Biochemist: The target is beta-galactosidase from Pseudomonadota, possibly a single domain of it: MAHLRPLDGTPTRGGVFFKGNLHVDSPGDVYVDMADWDKGYLWVNGRLLGRYWRIGPQQRLYCPGPWLKAGDNEVMVLDLHRHVAGRIRAAAHLHRENA

The starting minibinder is: SFQILLQEVYIRREGDKWRGRHRIEASRGDLERIAERIRAIMRATGLKYRVEIEGDDVVLELEAESLEEVLNVIARVISSVSDKDSPMVRVFID

Here is the predicted structure of the unmutated complex.
């Protein structure tokens, strides 16, 4: 699970870049869950994974395993509706919520 | 490692192309090094671009065929020049 923070500064009109890290123990293909975000773009280690939209069809973004490394992986998010940073989780499969 | 004070990004569609403008205000001692790093990134893209120093700003202008191309390059620039203490980057997309 990764927690992002904005690149220092006060929220303003327009989109905001957030920068942080995603920890991965054993790199492989993953799906990155952007459900806590509104609408925008996600990069991992400088590579654009795609566009997400909370109310649209693409709330998870595929990341090829070769684009990841064990340990910290740089994550950048541009969210067009500027909010407090959300959580980012990565899993090898689509994960079912279960208690 | 750069003393960056402000970053702003403006993106708009112009005809069948997309144009981005990324303004980076930094301390005077850092301006040339920032510009050189941006030029190196831009040369690898093959895109039409211009990098200039204007006062205390390094200004990148670039042109691409899609919004995603502009954003991908600008994200790469931000990643390269910014650190955890750099100011918020505001982005305006028209």
């Amino acid at each position: 699970m990764a927690h992002l923070r904005p690149l220092d500064g006060t929220p303003t009109r327009g989109g905001v870049f957030f920068k942080g890290n995603l920890h991965v123990d054993s790199p492989g293909d993953v799906y990155v869950d952007m459900a806590d975000w509104d609408k925008g773009y996600l990069w991992v280690n400088g590579r654009l994974l795609g566009r997400y939209w909370r109310i649209g069809p693409q709330q998870r973004l595929y990341c090829p395993g070769p684009w990841l490394k064990a340990g910290d992986n740089e994550v950048m998010v541009l969210d067009l509706h500027r909010h407090v940073a959300g959580r980012i989780r990565a899993a090898a499969h689509l994960h079912r919520e279960n208690a | 490692s750069f003393q960056i004070l402000l970053q702003e990004v403006y993106i708009r569609r112009e005809g069948d192309k997309w144009r981005g403008r990324h303004r980076i205000e930094a301390s005077r001692g850092d301006l040339e090094r920032i510009a050189e790093r941006i030029r190196a990134i831009m040369r690898a893209t093959g895109l039409k671009y211009r990098v200039e120093i204007e006062g205390d700003d390094v200004v990148l202008e670039l042109e691409a065929e899609s919004l995603e191309e502009v954003l991908n390059v600008i994200a790469r620039v931000i990643s390269s020049v910014s650190d955890k203490d750099s100011p918020m980057v505001r982005v305006f997309i028209d």

Structural biologist: All structures and effects on binding here are a model's predictions, presumably reasonable but not measured.

Biochemist: What does S79N do in the binder's second helix?

Structural biologist: Predicted binding is essentially unchanged. Like serine, asparagine hydrogen-bonds to the target's Glu74. It also reaches the target's Lys19 and Met76, to no evident benefit, so the starting design remains the template, the design each round builds on.

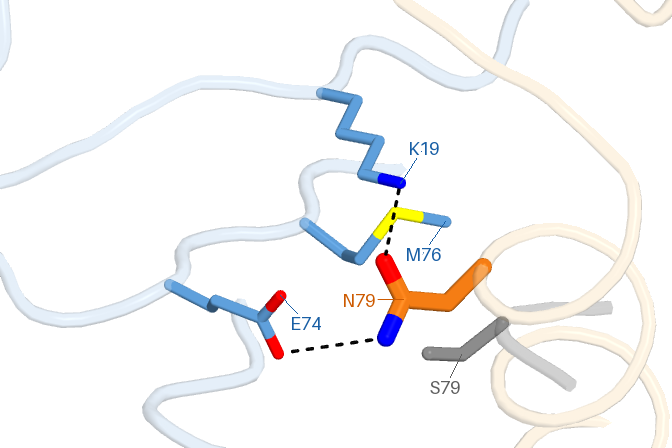
S79N beside Lys19, Glu74 and Met76, with the old side chain gray, the new one orange and target residues blue. In every panel, a dashed line is a polar contact in that particular model; the text goes by what most predictions agree on, which may be fewer bonds.

Biochemist: And A75V+D85P+S86H, in that helix and the following loop?

Structural biologist: The modelled interface improves, and this becomes the template. Valine keeps alanine's contacts with the target's Phe17 and Trp43 and adds Met76, plausibly filling that hydrophobic patch better. Where the old loop residues made no steady contact, proline rests on the target's Lys19 and histidine grazes Phe17. No replacement can be credited alone.

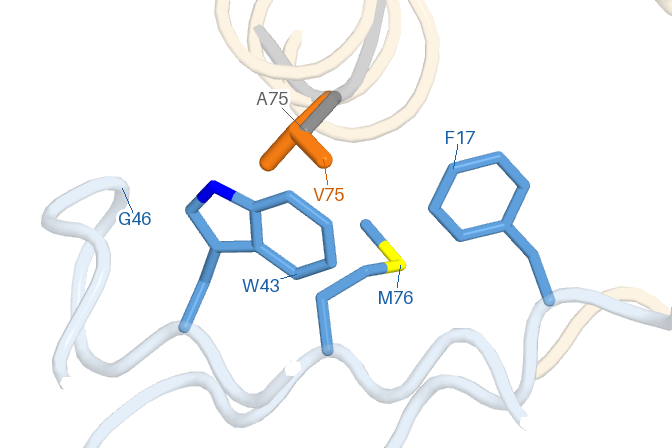
A75V with the target's Phe17, Trp43 and Met76, the old binder overlaid on the new pose.

Biochemist: What about N72H, also in that helix?

Structural biologist: It is predicted to bind more weakly and is dropped. Histidine leans on the target's Leu48 but loses asparagine's hydrogen bond to Trp43, which probably matters more.

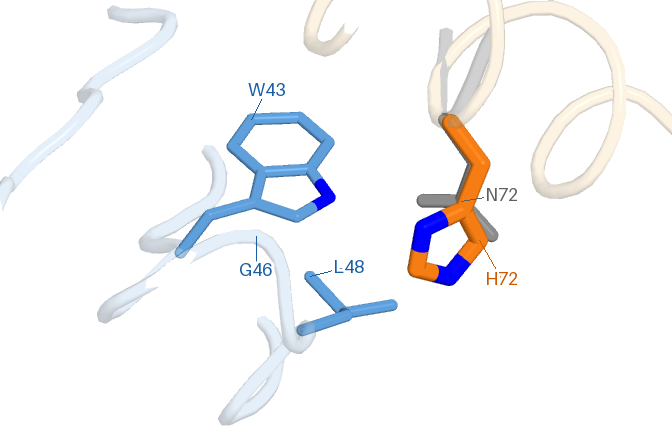
N72H near the target's Trp43 and Leu48.

Biochemist: Next is Y10I+D83E+R90N, in the first strand, loop and fifth strand.

Structural biologist: Predicted binding stays about level, so the template stands. The pose shifts, but the original residues only brushed the target. Isoleucine and glutamate make no steady contact, and asparagine just skims its Gly15.

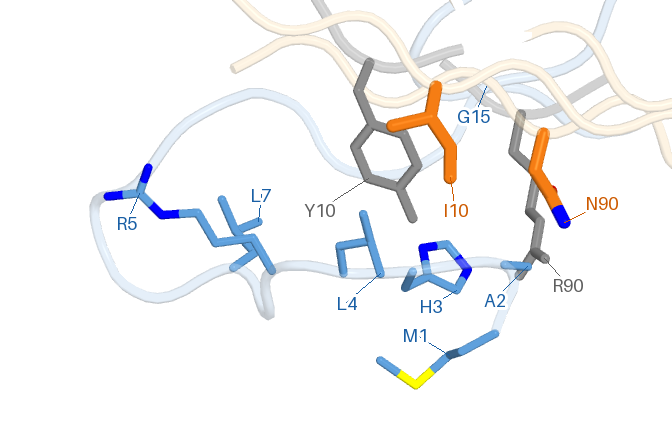
Y10I and R90N near the target's Leu4, Leu7 and Gly15.

Biochemist: How does I78E+R90K+V91S fare, across the second helix and fifth strand?

Structural biologist: The modelled interface deteriorates sharply, leaving no reliable pose, and the set is discarded. In the template, the binder's Ile78 and Val91 cover the target's Phe17, Met76 and Leu78. Putting charged and polar groups there is a likelier cause than the conservative change at peripheral position 90.

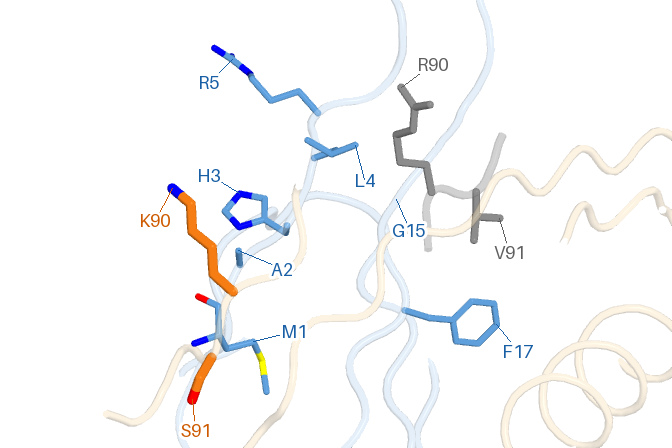
V91S and R90K overlaid on the template's pose, near the target's Leu4, Gly15 and Phe17.

Biochemist: And P87L, at the start of the fifth strand?

Structural biologist: Predicted binding is greatly improved, making this the template. Proline had no steady contact, whereas leucine lies against the target's Lys19 and pairs with it backbone to backbone. Proline lacks an amide hydrogen, so replacing it probably lets the strand pairing extend. The pose shifts too, bringing the binder's Glu68 onto the target's Tyr41 and its Met88 onto Val16.

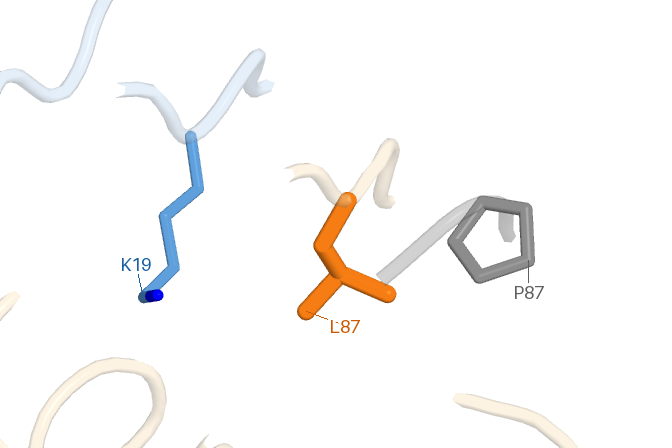
P87L beside the target's Lys19, the old binder overlaid on the new pose.

Biochemist: What comes of E68D+P85L+L87I, in the helix, loop and strand?

Structural biologist: Predicted binding is reduced, so none is kept. Isoleucine preserves the contacts with the target's Lys19, and leucine settles against its Gly20 and Asn21, but the shorter aspartate barely reaches Tyr41. That loss or altered loop geometry could be responsible.

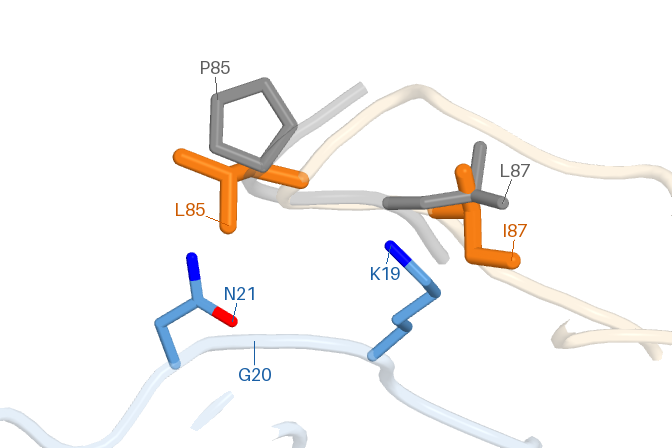
L87I and P85L along the target's Lys19, Gly20 and Asn21.

Biochemist: What of R90P+I93V+D94Y, toward the binder's C-terminus?

Structural biologist: This variant is predicted to bind more tightly and takes over as template. Tyrosine lies against the target's Leu7 and Pro11, a nonpolar surface that should suit it better than aspartate, which made only glancing contacts. Backbone pairing at position 93 moves from the target's Arg13 to Thr12, and the binder's Val91 gains a backbone bond to Gly14. Proline remains peripheral, and the individual contributions are unresolved.

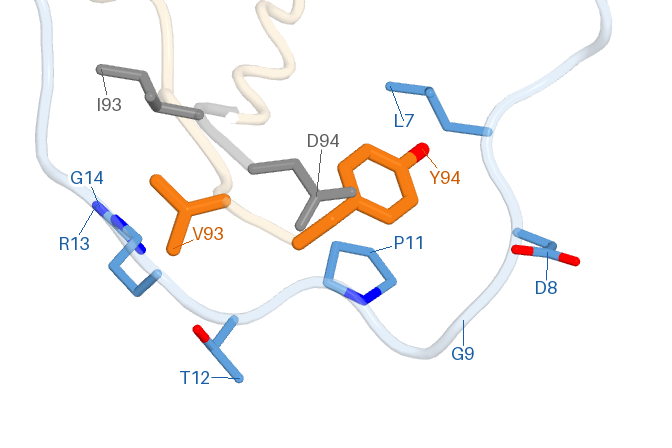
I93V and D94Y near the target's Leu7, Pro11, Thr12 and Arg13.

Biochemist: Then E61S+E68N+P90L, in the fourth strand, second helix and fifth strand?

Structural biologist: Predicted binding falls steeply, and the template stays. Asparagine gives up glutamate's packing on the target's Tyr41 and its salt bridge to Arg51. Positions 61 and 90 contribute little contact before or after, but the binder's Val9 leaves the target's Phe17, so the disturbance may be widespread.

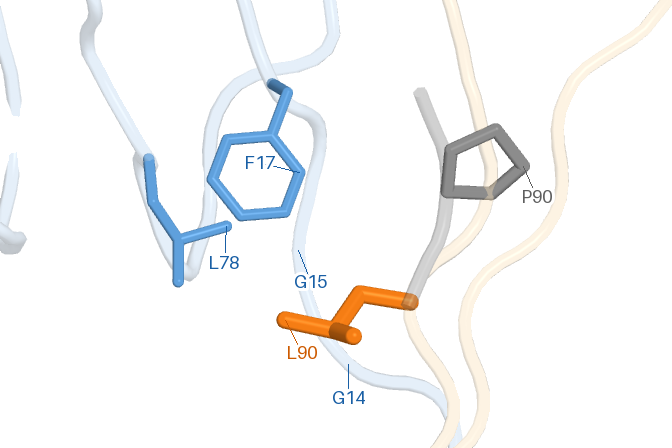
P90L near the target's Gly14, Gly15 and Phe17, the old binder overlaid on the new pose.

Biochemist: What does V91S do by itself?

Structural biologist: The modelled interface deteriorates, so valine stays. Serine hydrogen-bonds to the target's Gly15 and still touches Phe17, but loses Leu78 and the backbone bond to Gly14. The neighboring pairing with the target's Thr12 also goes, suggesting that a nonpolar side chain here anchors the strand.

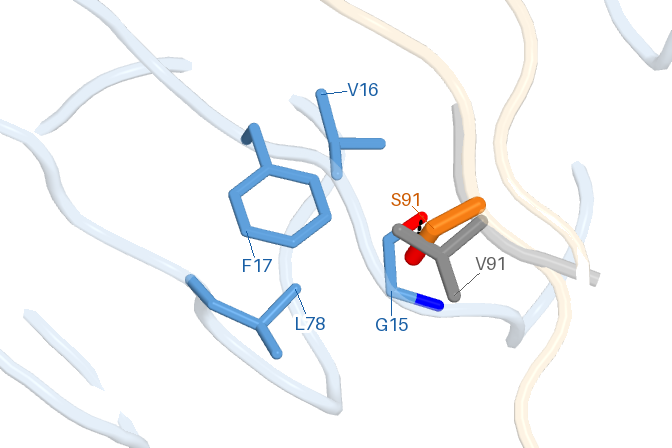
V91S with the target's Gly15, Phe17 and Leu78, the old binder overlaid on the new pose.

Biochemist: And F92L, next door?

Structural biologist: Predicted binding hardly moves, and phenylalanine is retained. Leucine loses the target's Thr12 but still covers Pro11, which seems sufficient.

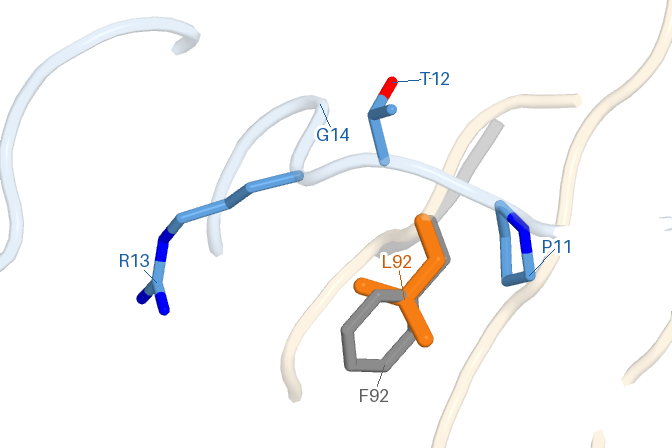
F92L beside the target's Pro11 and Thr12.

Biochemist: How about R12S+M88P+V91I, in the first and fifth strands?

Structural biologist: It is predicted to bind more weakly and is set aside. Isoleucine keeps valine's contacts, but serine forfeits arginine's salt bridge to the target's Asp8, and proline lets go of its Val16. The binder's Leu87 also loses its backbone pairing with the target's Lys19, perhaps because the adjacent proline distorts the strand.

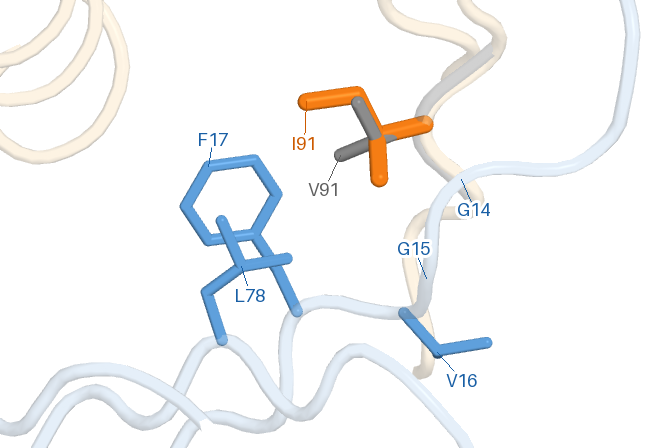
V91I among the target's Gly14, Gly15, Phe17 and Leu78.

Biochemist: What happens with R50Q+D83E+K84I, in the third strand and the loop?

Structural biologist: There is no real change in predicted binding, or any in the template. Glutamine only brushes the target's Leu4, where arginine packed, and position 83 stays marginal. Position 84 bonds to the target's Lys19 through its backbone, which isoleucine does as well as lysine.

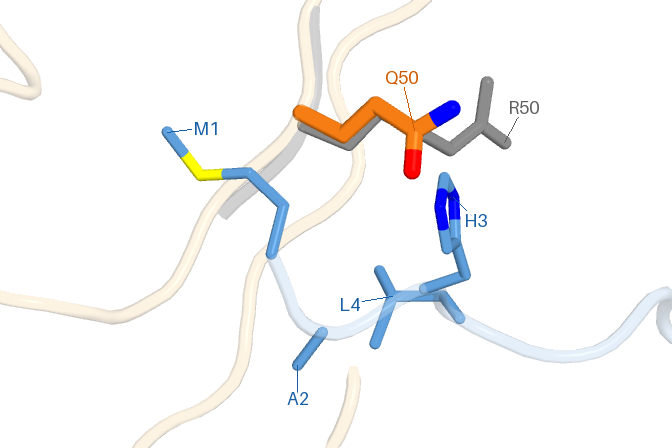
R50Q near the target's Ala2, His3 and Leu4.

Biochemist: And R12M+I78K+V93L, spanning the helix and the first and fifth strands?

Structural biologist: Predicted binding is greatly reduced, and these are rejected. Methionine cannot form the salt bridge to the target's Asp8, lysine keeps Met76 but abandons Phe17, and leucine loses the pairing with Thr12. Charge at position 78 is again suspect, though never tested alone.

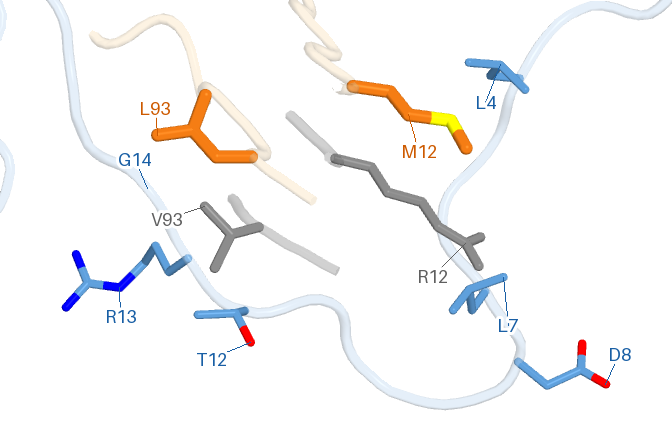
V93L and R12M near the target's Leu4, Asp8 and Thr12.

Biochemist: What about R21Q+L71F+F92V, in the second strand, second helix and fifth strand?

Structural biologist: The modelled interface deteriorates badly, so the template holds. Glutamine gains the target's Leu4, while valine keeps Pro11 but loses Thr12. Phenylalanine adds the target's Phe17 to leucine's contacts with Tyr41, Trp43 and Leu78. Yet the binder's Val9 leaves Phe17 and Val91 loses its bond to Gly14, so the larger ring may crowd the core.

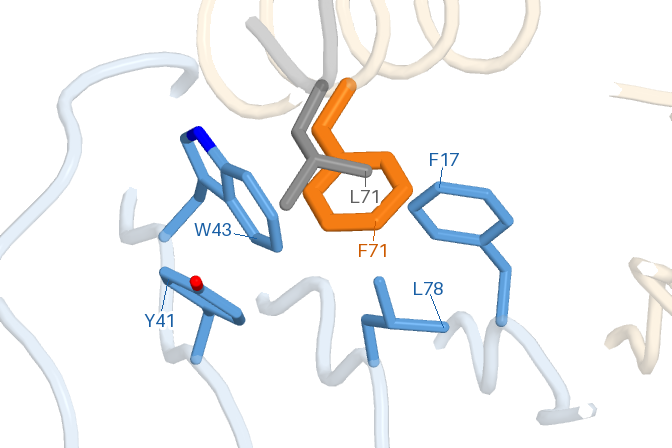
L71F among the target's Phe17, Tyr41, Trp43 and Leu78.

Biochemist: Does V93N, in the fifth strand, make a difference?

Structural biologist: Predicted binding is about the same, and valine remains. Asparagine preserves the backbone pairing with the target's Thr12, apparently this position's main job.

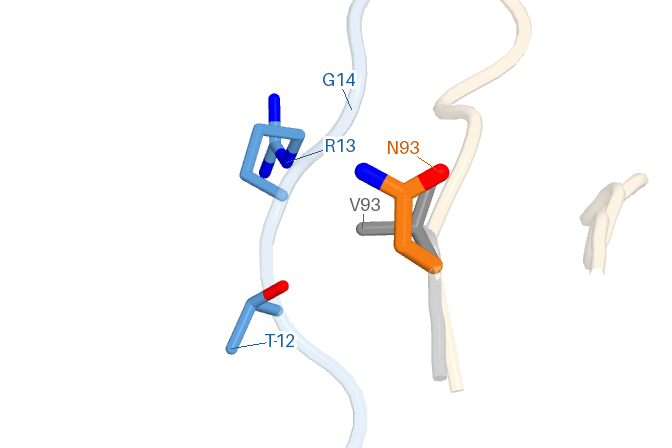
V93N beside the target's Thr12, Arg13 and Gly14.

Biochemist: And E68I, back in the second helix?

Structural biologist: It leaves predicted binding much as it was and is not adopted. Isoleucine loses the salt bridge to the target's Arg51 but keeps Tyr41 and adds Leu48, so nonpolar packing may compensate.

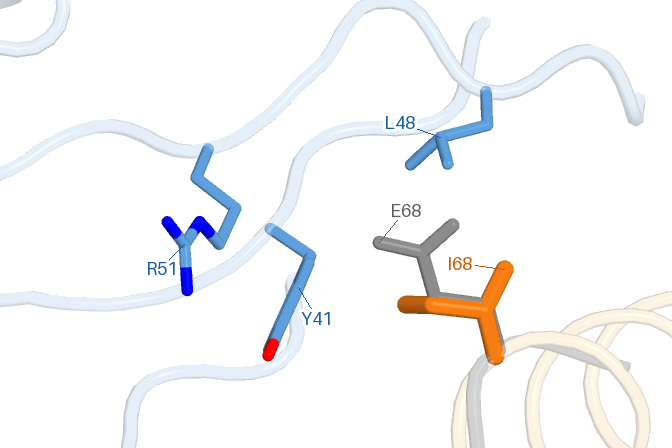
E68I with the target's Tyr41, Leu48 and Arg51.

Biochemist: What does E61I do in the fourth strand?

Structural biologist: Predicted binding is effectively unchanged, so glutamate stays. Isoleucine turns a glancing contact with the target's Leu4 into packing, while the binder's Glu68 slips off the target's Tyr41.

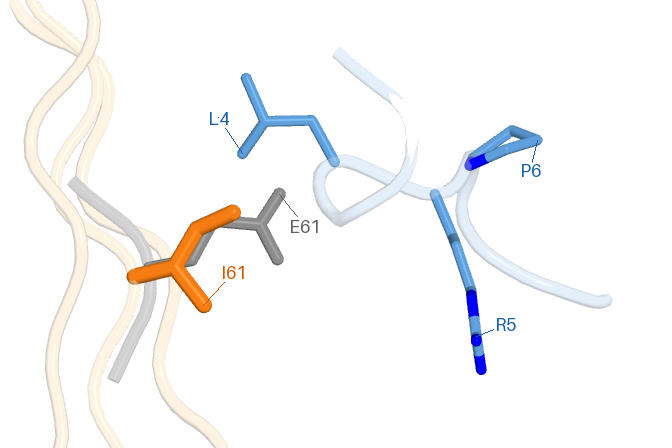
E61I near the target's Leu4, Arg5 and Pro6.

Biochemist: Which design is best overall?

Structural biologist: The template carrying A75V+D85P+S86H+P87L+R90P+I93V+D94Y, confidently modelled and predicted to bind far more tightly than the start: SFQILLQEVYIRREGDKWRGRHRIEASRGDLERIAERIRAIMRATGLKYRVEIEGDDVVLELEAESLEEVLNVIVRVISSVSDKPHLMVPVFVY

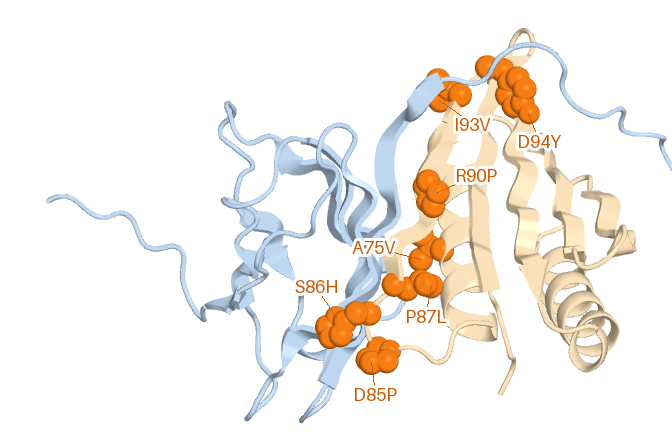
The final complex, with the target pale blue, the binder pale orange and side chains that differ from the start as orange spheres.

Biochemist: So what does this target want from a binder?

Structural biologist: The predictions favor a strand that pairs with the target's backbone between Thr12 and Lys19, beside a helix covering its Phe17, Tyr41, Trp43, Met76 and Leu78. On the binder, that means aliphatic side chains at 71, 75, 78 and 91, leucine at 87, and asparagine at 72 to hydrogen-bond with the target's Trp43. The best design also puts the binder's Phe92 and Tyr94 on the target's Pro11, and its Arg12 against the target's Asp8. Binder position 68 accepts glutamate or isoleucine, 92 accepts leucine, and 79 and 93 tolerate asparagine.

The clearest things to avoid are proline at 87, serine at 91 and histidine at 72. Charge at 78, proline at 88, a larger ring at 71 and short polar residues at 68 also look unfavorable, though that evidence comes only from combined replacements.